# Nanobody design against a Bacillaceae PhoU domain-containing protein

The target was a PhoU domain-containing protein from Bacillaceae, possibly a single domain of the full protein. The site was a largely helical surface mixing charged and hydrophobic side chains, and the binder was a 119-residue nanobody (VHH).

Target sequence: MQGEEKLIKALYLCGEDCSSTAIEAFAAANAGEIELAHKKLKEADDSYNCGRAIQLSIIKDTDGKGYREKVLAENYLLLAMNMNNMVREYVRSL

Starting nanobody: QVQLVESGGGLVQAGGSLRLSCGASGTNLRNQPMGWYRQASGKQRELVASILRSGSAEYADSVKGRFTISRDNAKNTVYLQMNSLKPEDTAVYYCKADTIRNLRLYEYWGQGTQVTVSS

Modelled complex:
Amino acid sequence: MQGEEKLIKALYLCGEDCSSTAIEAFAAANAGEIELAHKKLKEADDSYNCGRAIQLSIIKDTDGKGYREKVLAENYLLLAMNMNNMVREYVRSL
Amino acid sequence: QVQLVESGGGLVQAGGSLRLSCGASGTNLRNQPMGWYRQASGKQRELVASILRSGSAEYADSVKGRFTISRDNAKNTVYLQMNSLKPEDTAVYYCKADTIRNLRLYEYWGQGTQVTVSS
Repeated sequence: MQGEEKLIKALYLCGEDCSSTAIEAFAAANAGEIELAHKKLKEADDSYNCGRAIQLSIIKDTDGKGYREKVLAENYLLLAMNMNNMVREYVRSL
Repeated sequence: QVQLVESGGGLVQAGGSLRLSCGASGTNLRNQPMGWYRQASGKQRELVASILRSGSAEYADSVKGRFTISRDNAKNTVYLQMNSLKPEDTAVYYCKADTIRNLRLYEYWGQGTQVTVSS
């Protein structure tokens, strides 16, 4: 069982992967590569779902610095999915 | 099995430059956060530079403006360009990769490469 600090880092990295992949989907759509854009959107969804699974596995006994870092990682993941959703709407409009 | 191999270390005069390389084998690291750390004799290992998948980089204050981390995903390699080297940059430099597998974080380290900066 990994320590909470490592799980919080993994959660943050899932968010970073989701947002980066969404940006790649946006770039692909702008280059006219629509099938690639959809593939990237799906990969971003998978990164989000991975982050959600890690988030649910984190034990709630965190006060102080550990709690703040968990909340920041959770918010980062949510913002990444919002970005992916906006890119999805953009790709649909094409 | 992930293996990281550093290269490019050596002896260099103060004010000189070196470029470190970290090649990965046993997995694709194109989607992995990567970093360079260093450990001077008798000191704790410290972060020098890190790079996220996005290309976003962070640097220790002591190396900002002098060192540049970069990534070549096609070559599965991360670089550290070190310019304006100072004697205090003397250390063993380590490459690190973070991976997520089965909802767990795994950290992999290279064996290190020595950088020595003479005055």

Residues are numbered sequentially along each chain, not by an antibody scheme. All structures and binding effects were computed, not measured, and may be mistaken. Each mutant was built on and compared with the template, meaning the best design up to that point.

## 1. Leu105Pro

Leu105, in the binder's CDR3, lay against target Lys6 and Lys9 and made a backbone hydrogen bond to Gln2. Leu105Pro appeared detrimental to predicted binding, and the template was kept. The mutant could not be placed reliably on the target. Proline lacks an amide hydrogen and restricts the backbone, which may have disturbed the bond to Gln2.

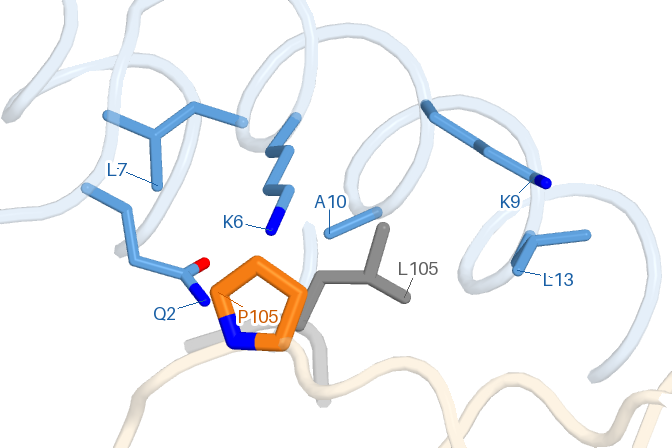
Leu105Pro overlaid on the template's pose near target Gln2, Lys6 and Lys9, with the old side chain gray, the new one orange and target residues blue. These views use one predicted model apiece and draw its polar contacts as dashes; some don't hold up in repeat predictions, and the text doesn't count them.

## 2. Leu103His

Binder Leu103, also in CDR3, rested on target Ala53 and Ile54. With Leu103His, the binder was predicted to bind less avidly, and the swap was dropped. No dependable pose emerged. A bulky, polar ring was plausibly a poor match for this hydrophobic patch.

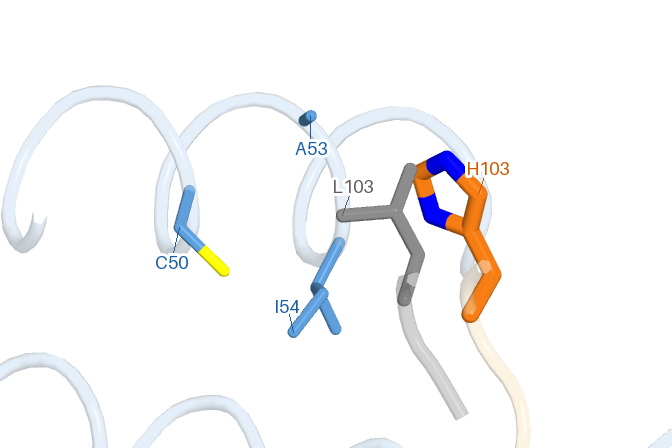
Leu103His overlaid on the template's pose beside target Cys50, Ala53 and Ile54.

## 3. Arg53Lys/Ser54Asn

In CDR2, binder Arg53 formed salt bridges with target Asp17 and Glu24, hydrogen-bonded to Thr21, touched Ser20 and sat near the like-charged Lys40. Binder Ser54 hydrogen-bonded to target Glu16. Predicted affinity after Arg53Lys/Ser54Asn stood below the template's, so neither swap was kept. The binding mode became uncertain. Both swaps preserved charge but altered hydrogen-bonding geometry, and either could have been responsible.

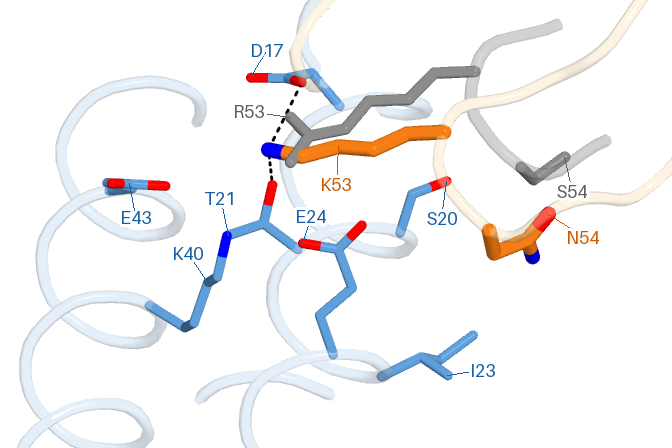
Arg53Lys/Ser54Asn with target Asp17, Ser20, Thr21, Glu24 and Lys40.

## 4. Asp98Glu

Binder Asp98 in CDR3 formed a salt bridge with target Lys9. Asp98Glu appeared beneficial to predicted binding, and this mutant became the template. Glu98 kept the salt bridge and also lay against the lysine. The extra methylene probably let the carboxylate reach its partner more comfortably.

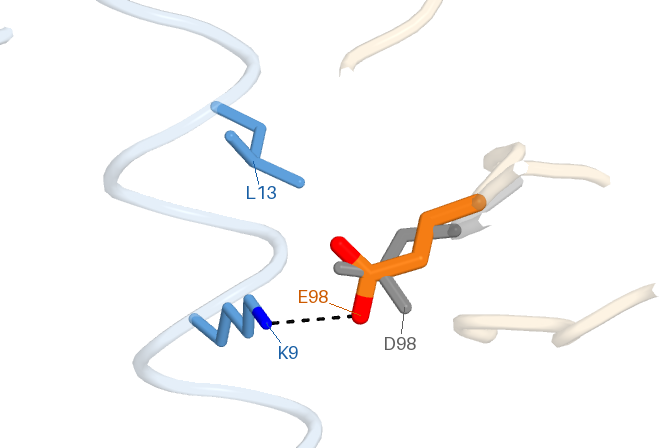
Asp98Glu with target Lys9 and Leu13.

## 5. Gln32Arg/Leu103Gly

Binder Gln32 in CDR1 had no consistent contact with the target, while Leu103 covered target Ala53 and Ile54. With Gln32Arg/Leu103Gly, the binder was expected to bind far less avidly, and the template stayed. The mutant had no reliable pose. Losing the leucine may have removed support this template needed, but the swaps were not tested separately here.

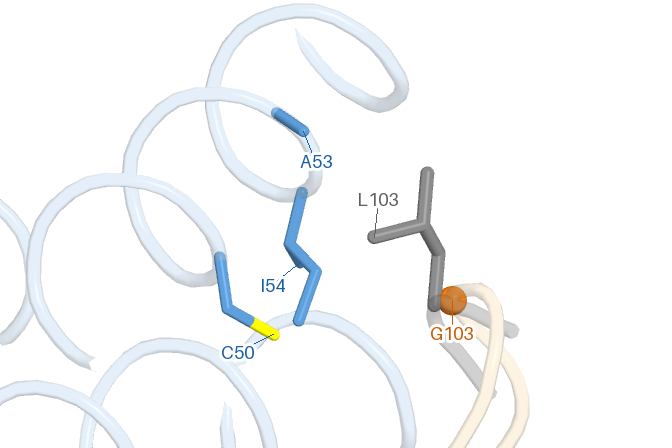
Leu103Gly overlaid on the template's pose beside target Cys50, Ala53 and Ile54.

## 6. Gln32Arg/Pro33Tyr

Binder Gln32 still lacked a regular partner, and its CDR1 neighbor Pro33 touched target Leu13. Predicted affinity after Gln32Arg/Pro33Tyr stood above the template's, and both swaps were carried forward.

Arg32 lay along target Leu13 and Asp17 and formed a salt bridge with the aspartate. Tyr33 kept the Leu13 contact, and binder Leu52 picked up target Tyr12. Arginine suits a spot where an acid adjoins a hydrophobic residue, though the gain belonged to the pair. Evidently Arg32 was not harmful in every setting.

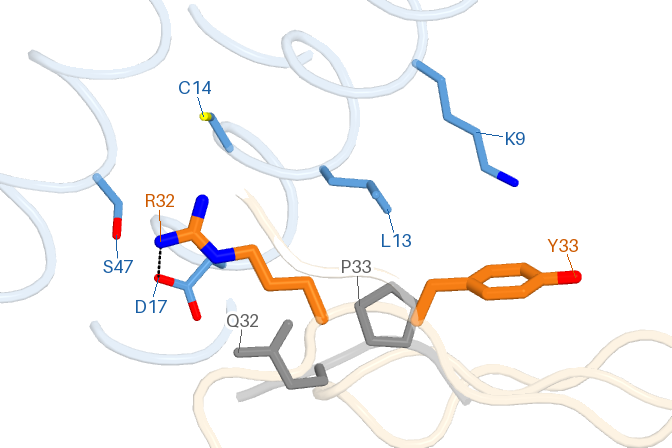
Gln32Arg/Pro33Tyr with target Lys9, Leu13, Cys14, Asp17 and Ser47.

## 7. Leu105Val

Binder Leu105 now touched target Lys6 and retained its backbone bond to Gln2. Leu105Val appeared strongly detrimental to predicted binding and was not adopted. The complex could not be modelled with confidence. A shorter, beta-branched side chain may have fitted this template's loop poorly, but the contacts did not account for so large a loss.

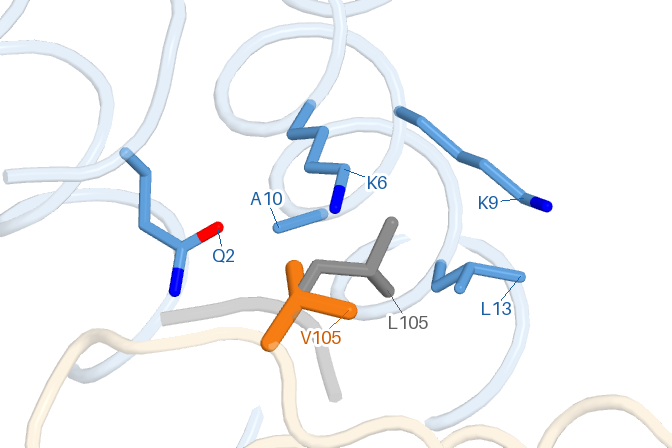
Leu105Val with target Gln2, Lys6, Lys9, Ala10 and Leu13.

## 8. Leu52Thr/Leu103Gly/Leu105Val

Binder Leu52 in CDR2 sat against target Tyr12 and Glu16, Leu103 against Ala53 and Ile54, and Leu105 against Gln2 and Lys6. With Leu52Thr/Leu103Gly/Leu105Val, the binder was predicted to bind far less avidly, and the template was unchanged. Again no trustworthy pose was found. Trimming three leucines at once may have cost too much packing, although Val105 alone had already produced a large drop.

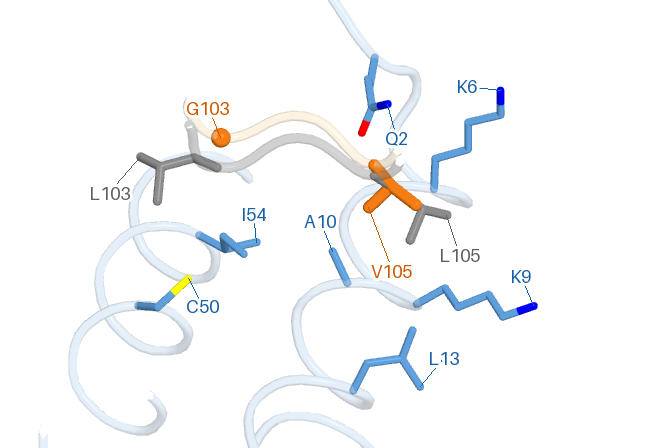
Leu103Gly and Leu105Val overlaid on the template's pose near target Gln2, Lys6, Cys50 and Ile54.

## 9. Ser54Lys

Binder Ser54 hydrogen-bonded to target Glu16. Predicted affinity after Ser54Lys stood below the template's, and serine was retained. Lys54 made a backbone hydrogen bond to Glu16 and touched Ser20, while binder Ile100 gained contact with target Leu13. No salt bridge formed despite the nearby acid. The small hydroxyl probably served Glu16 better, a reading also consistent with the earlier Asn54 mutant.

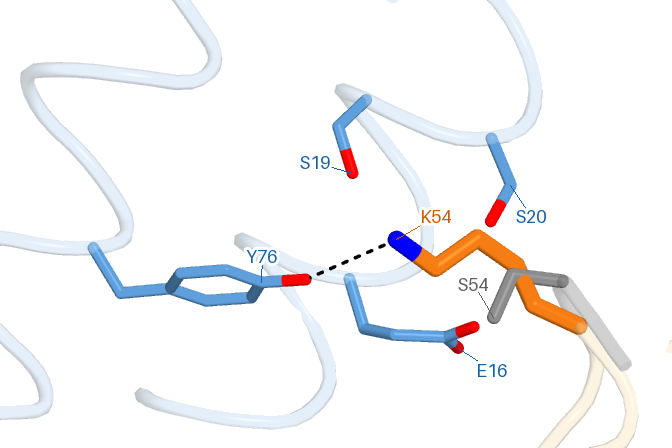
Ser54Lys with target Glu16, Ser19, Ser20 and Tyr76.

## 10. Asn31Ile/Leu52Thr/Leu105Val

Binder Asn31 in CDR1 made no lasting target contact. Leu52 touched target Tyr12 and Glu16, and Leu105 met Gln2 and Lys6. Asn31Ile/Leu52Thr/Leu105Val appeared beneficial to predicted binding, and all three swaps entered the template.

Ile31 also found no stable partner. Thr52 lay against target Leu13 and Glu16 and hydrogen-bonded to the glutamate, which leucine's side chain could not do. Val105 kept the leucine's contacts. Elsewhere, binder Arg32 gained a hydrogen bond to target Ser47, Tyr33 reached Lys9, and Glu107 formed a salt bridge with Lys6. The interface may have settled slightly differently, accommodating a valine that had been costly alone. No single swap could be credited.

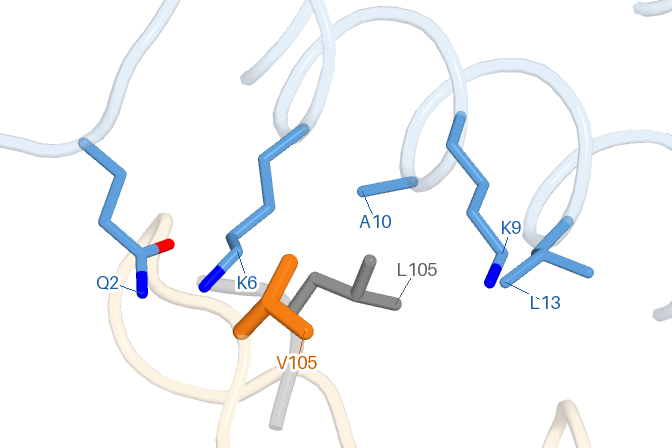
Leu105Val with target Gln2, Lys6, Lys9, Ala10 and Leu13.

## 11. Arg30Tyr/Arg32Lys

In CDR1, binder Arg30 formed salt bridges with target Asp17 and Glu43 and a hydrogen bond with Thr21. Arg32 lay along target Leu13 and Cys14, paired with Asp17 and hydrogen-bonded to Ser47. With Arg30Tyr/Arg32Lys, the binder was expected to bind far less avidly, so both arginines stayed. The pose was no longer well defined. Tyrosine removed a charge and lysine offered fewer hydrogen-bond donors, which together likely undid the network around Asp17.

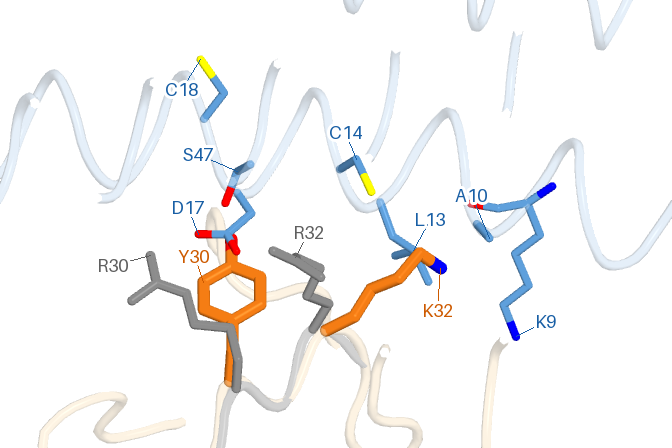
Arg30Tyr/Arg32Lys overlaid on the template's pose near target Leu13, Cys14, Asp17 and Ser47.

## 12. Tyr33Asp

Binder Tyr33 lay across target Lys9 and Leu13. Predicted affinity after Tyr33Asp stood far below the template's, and the swap was discarded. The mutant lacked a convincing pose. Although Lys9 offered an opposite charge, this position probably needed nonpolar surface against Leu13, which proline and tyrosine had both supplied.

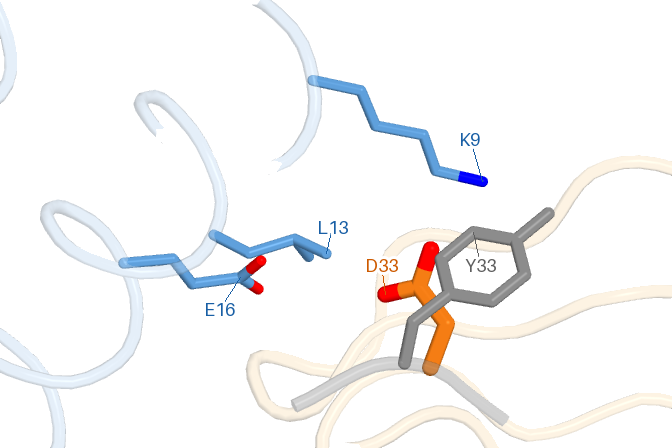
Tyr33Asp with target Lys9, Leu13 and Glu16.

## 13. Glu98His

Binder Glu98 held the salt bridge to target Lys9. Glu98His appeared strongly detrimental to predicted binding, and glutamate remained. No reliable complex was obtained. Histidine cannot supply the negative charge that aspartate and glutamate had provided, suggesting that this ion pair was an anchor.

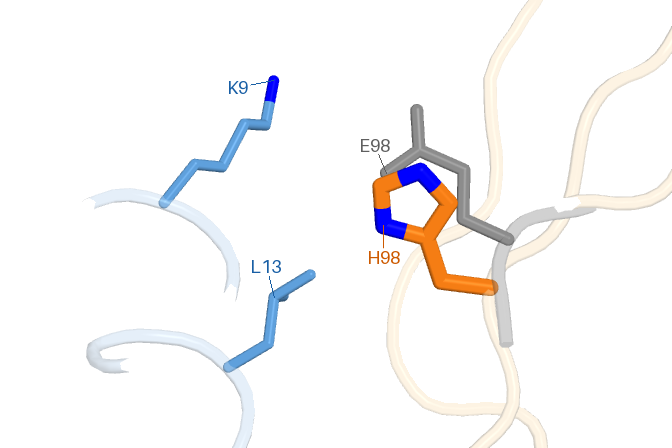
Glu98His with target Lys9 and Leu13.

## 14. Tyr33Phe/Arg53Met

Binder Tyr33 covered target Lys9 and Leu13, while Arg53 by now only lay against and paired with Asp17. With Tyr33Phe/Arg53Met, the binder was predicted to bind much as before, and the template was kept. Phe33 preserved the ring's contacts, and Met53 touched Asp17 without a salt bridge. Unless the swaps offset each other, neither the hydroxyl nor this charge mattered much here, perhaps because binder Arg30 and Arg32 already engaged Asp17.

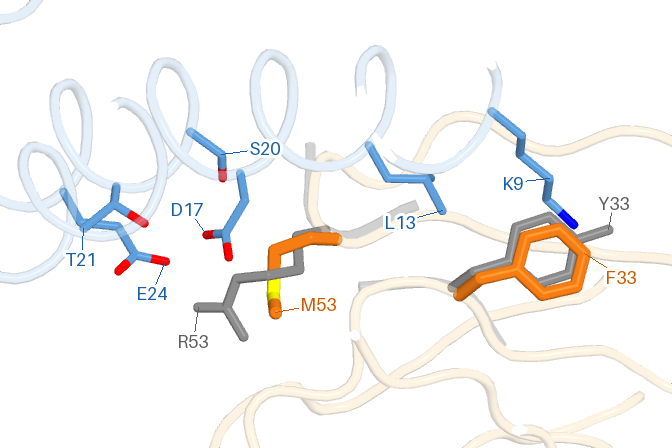
Tyr33Phe/Arg53Met with target Lys9, Leu13, Asp17, Ser20 and Glu24.

## 15. Arg104Thr

Binder Arg104 in CDR3 leaned on target Gln2, in a loop near the N-terminus. Predicted affinity after Arg104Thr stood about level with the template's, and the swap was not carried forward. Thr104 made the same contact, which apparently required neither length nor charge.

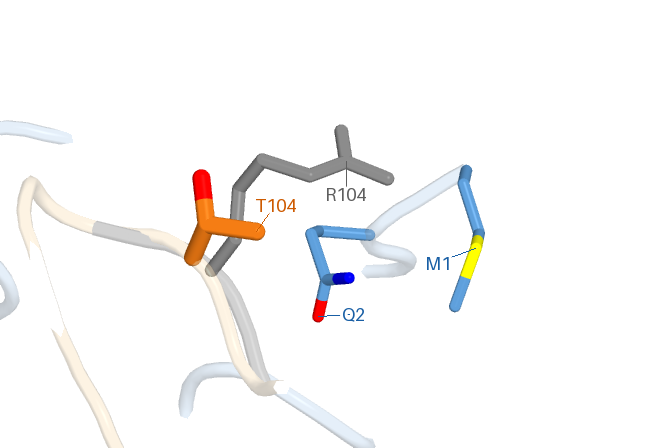
Arg104Thr with target Met1 and Gln2.

## 16. Leu103Gly

Binder Leu103 still rested on target Ala53 and Ile54. Leu103Gly appeared strongly beneficial to predicted binding, and the mutant became the template.

Gly103 made a backbone hydrogen bond to target Ser57. Binder Ile100 gained packing against target Leu13 and Cys14, and Arg32 against Ser47, while Arg53 lost its packing on Asp17. Removing the side chain probably let CDR3 sit closer to the target. Both earlier Gly103 mutants had fared much worse in prediction, so the benefit seemed to depend on the surrounding residues. The present mutant differed from mutant 8 only by Asn31Ile, pointing to an indirect role for Ile31 that the contacts did not explain.

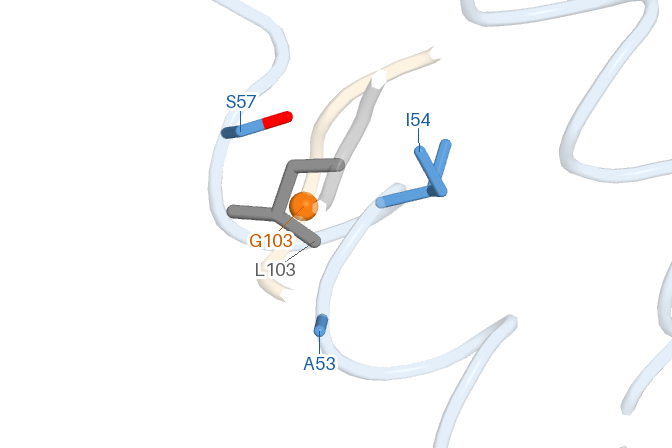
Leu103Gly with target Ala53, Ile54 and Ser57.

## 17. Arg104His

Binder Arg104 again touched only target Gln2. With Arg104His, the binder was expected to bind about as before, and arginine was retained. His104 kept the contact and added a hydrogen bond to Gln2. Such a bond at the edge of the site may have done little more than replace one to water.

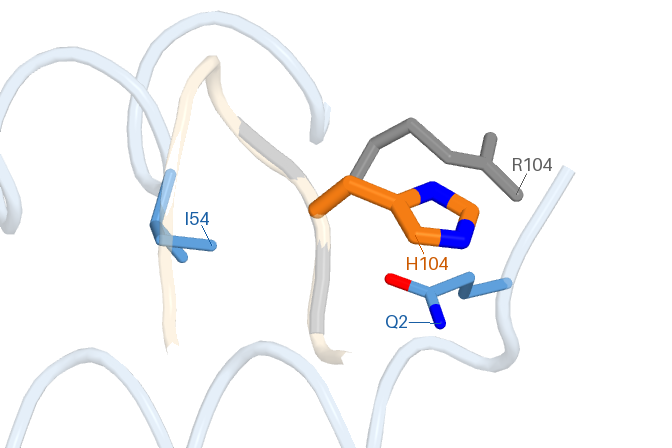
Arg104His with target Gln2 and Ile54.

## The resulting design

The best design was mutant 16, carrying Asn31Ile/Gln32Arg/Pro33Tyr/Leu52Thr/Asp98Glu/Leu103Gly/Leu105Val. It was predicted to bind far better than the starting nanobody, with a confidently modelled interface.

Final sequence: QVQLVESGGGLVQAGGSLRLSCGASGTNLRIRYMGWYRQASGKQRELVASITRSGSAEYADSVKGRFTISRDNAKNTVYLQMNSLKPEDTAVYYCKAETIRNGRVYEYWGQGTQVTVSS

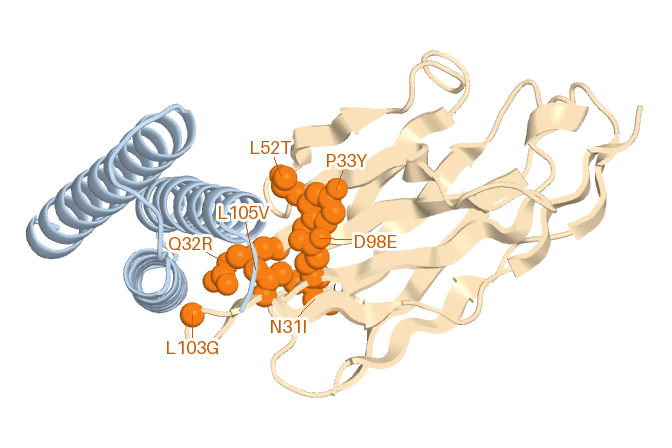
The whole final complex, with the target pale blue, the binder pale orange and side chains that differ from the start as orange spheres.

## What the target wanted from a binder

The predictions favored nonpolar cover over target Leu13, flanked by complementary charges. An aromatic ring at binder position 33 covered Leu13 and Lys9, while Ile100, never varied, lay against target Ala10, Leu13, Cys14, Cys50 and Ile54. On the acidic side, binder Arg30 and Arg32 engaged target Asp17, with Arg30 also reaching Glu43, and the small hydroxyl residues Thr52 and Ser54 served Glu16. On the basic side, target Lys9 called for an acid at binder position 98, preferably glutamate, and Lys6 paired with binder Glu107.

At the CDR3 tip, the predictions favored Gly103, whose backbone bonded to target Ser57, and accepted Val105, whose backbone bonded to Gln2. Both succeeded only in designs that also carried Ile31 and Thr52. Binder position 104 was tolerant, and position 53 seemed to accept methionine once the CDR1 arginines were engaged.

The predictions disfavored aspartate at binder position 33, lysine at 54, histidine at 98 or 103, proline at 105, and replacing both CDR1 arginines. They also argued against ruling out a swap from one template alone, since Leu103Gly and Leu105Val each fared very differently as the rest of the binder changed.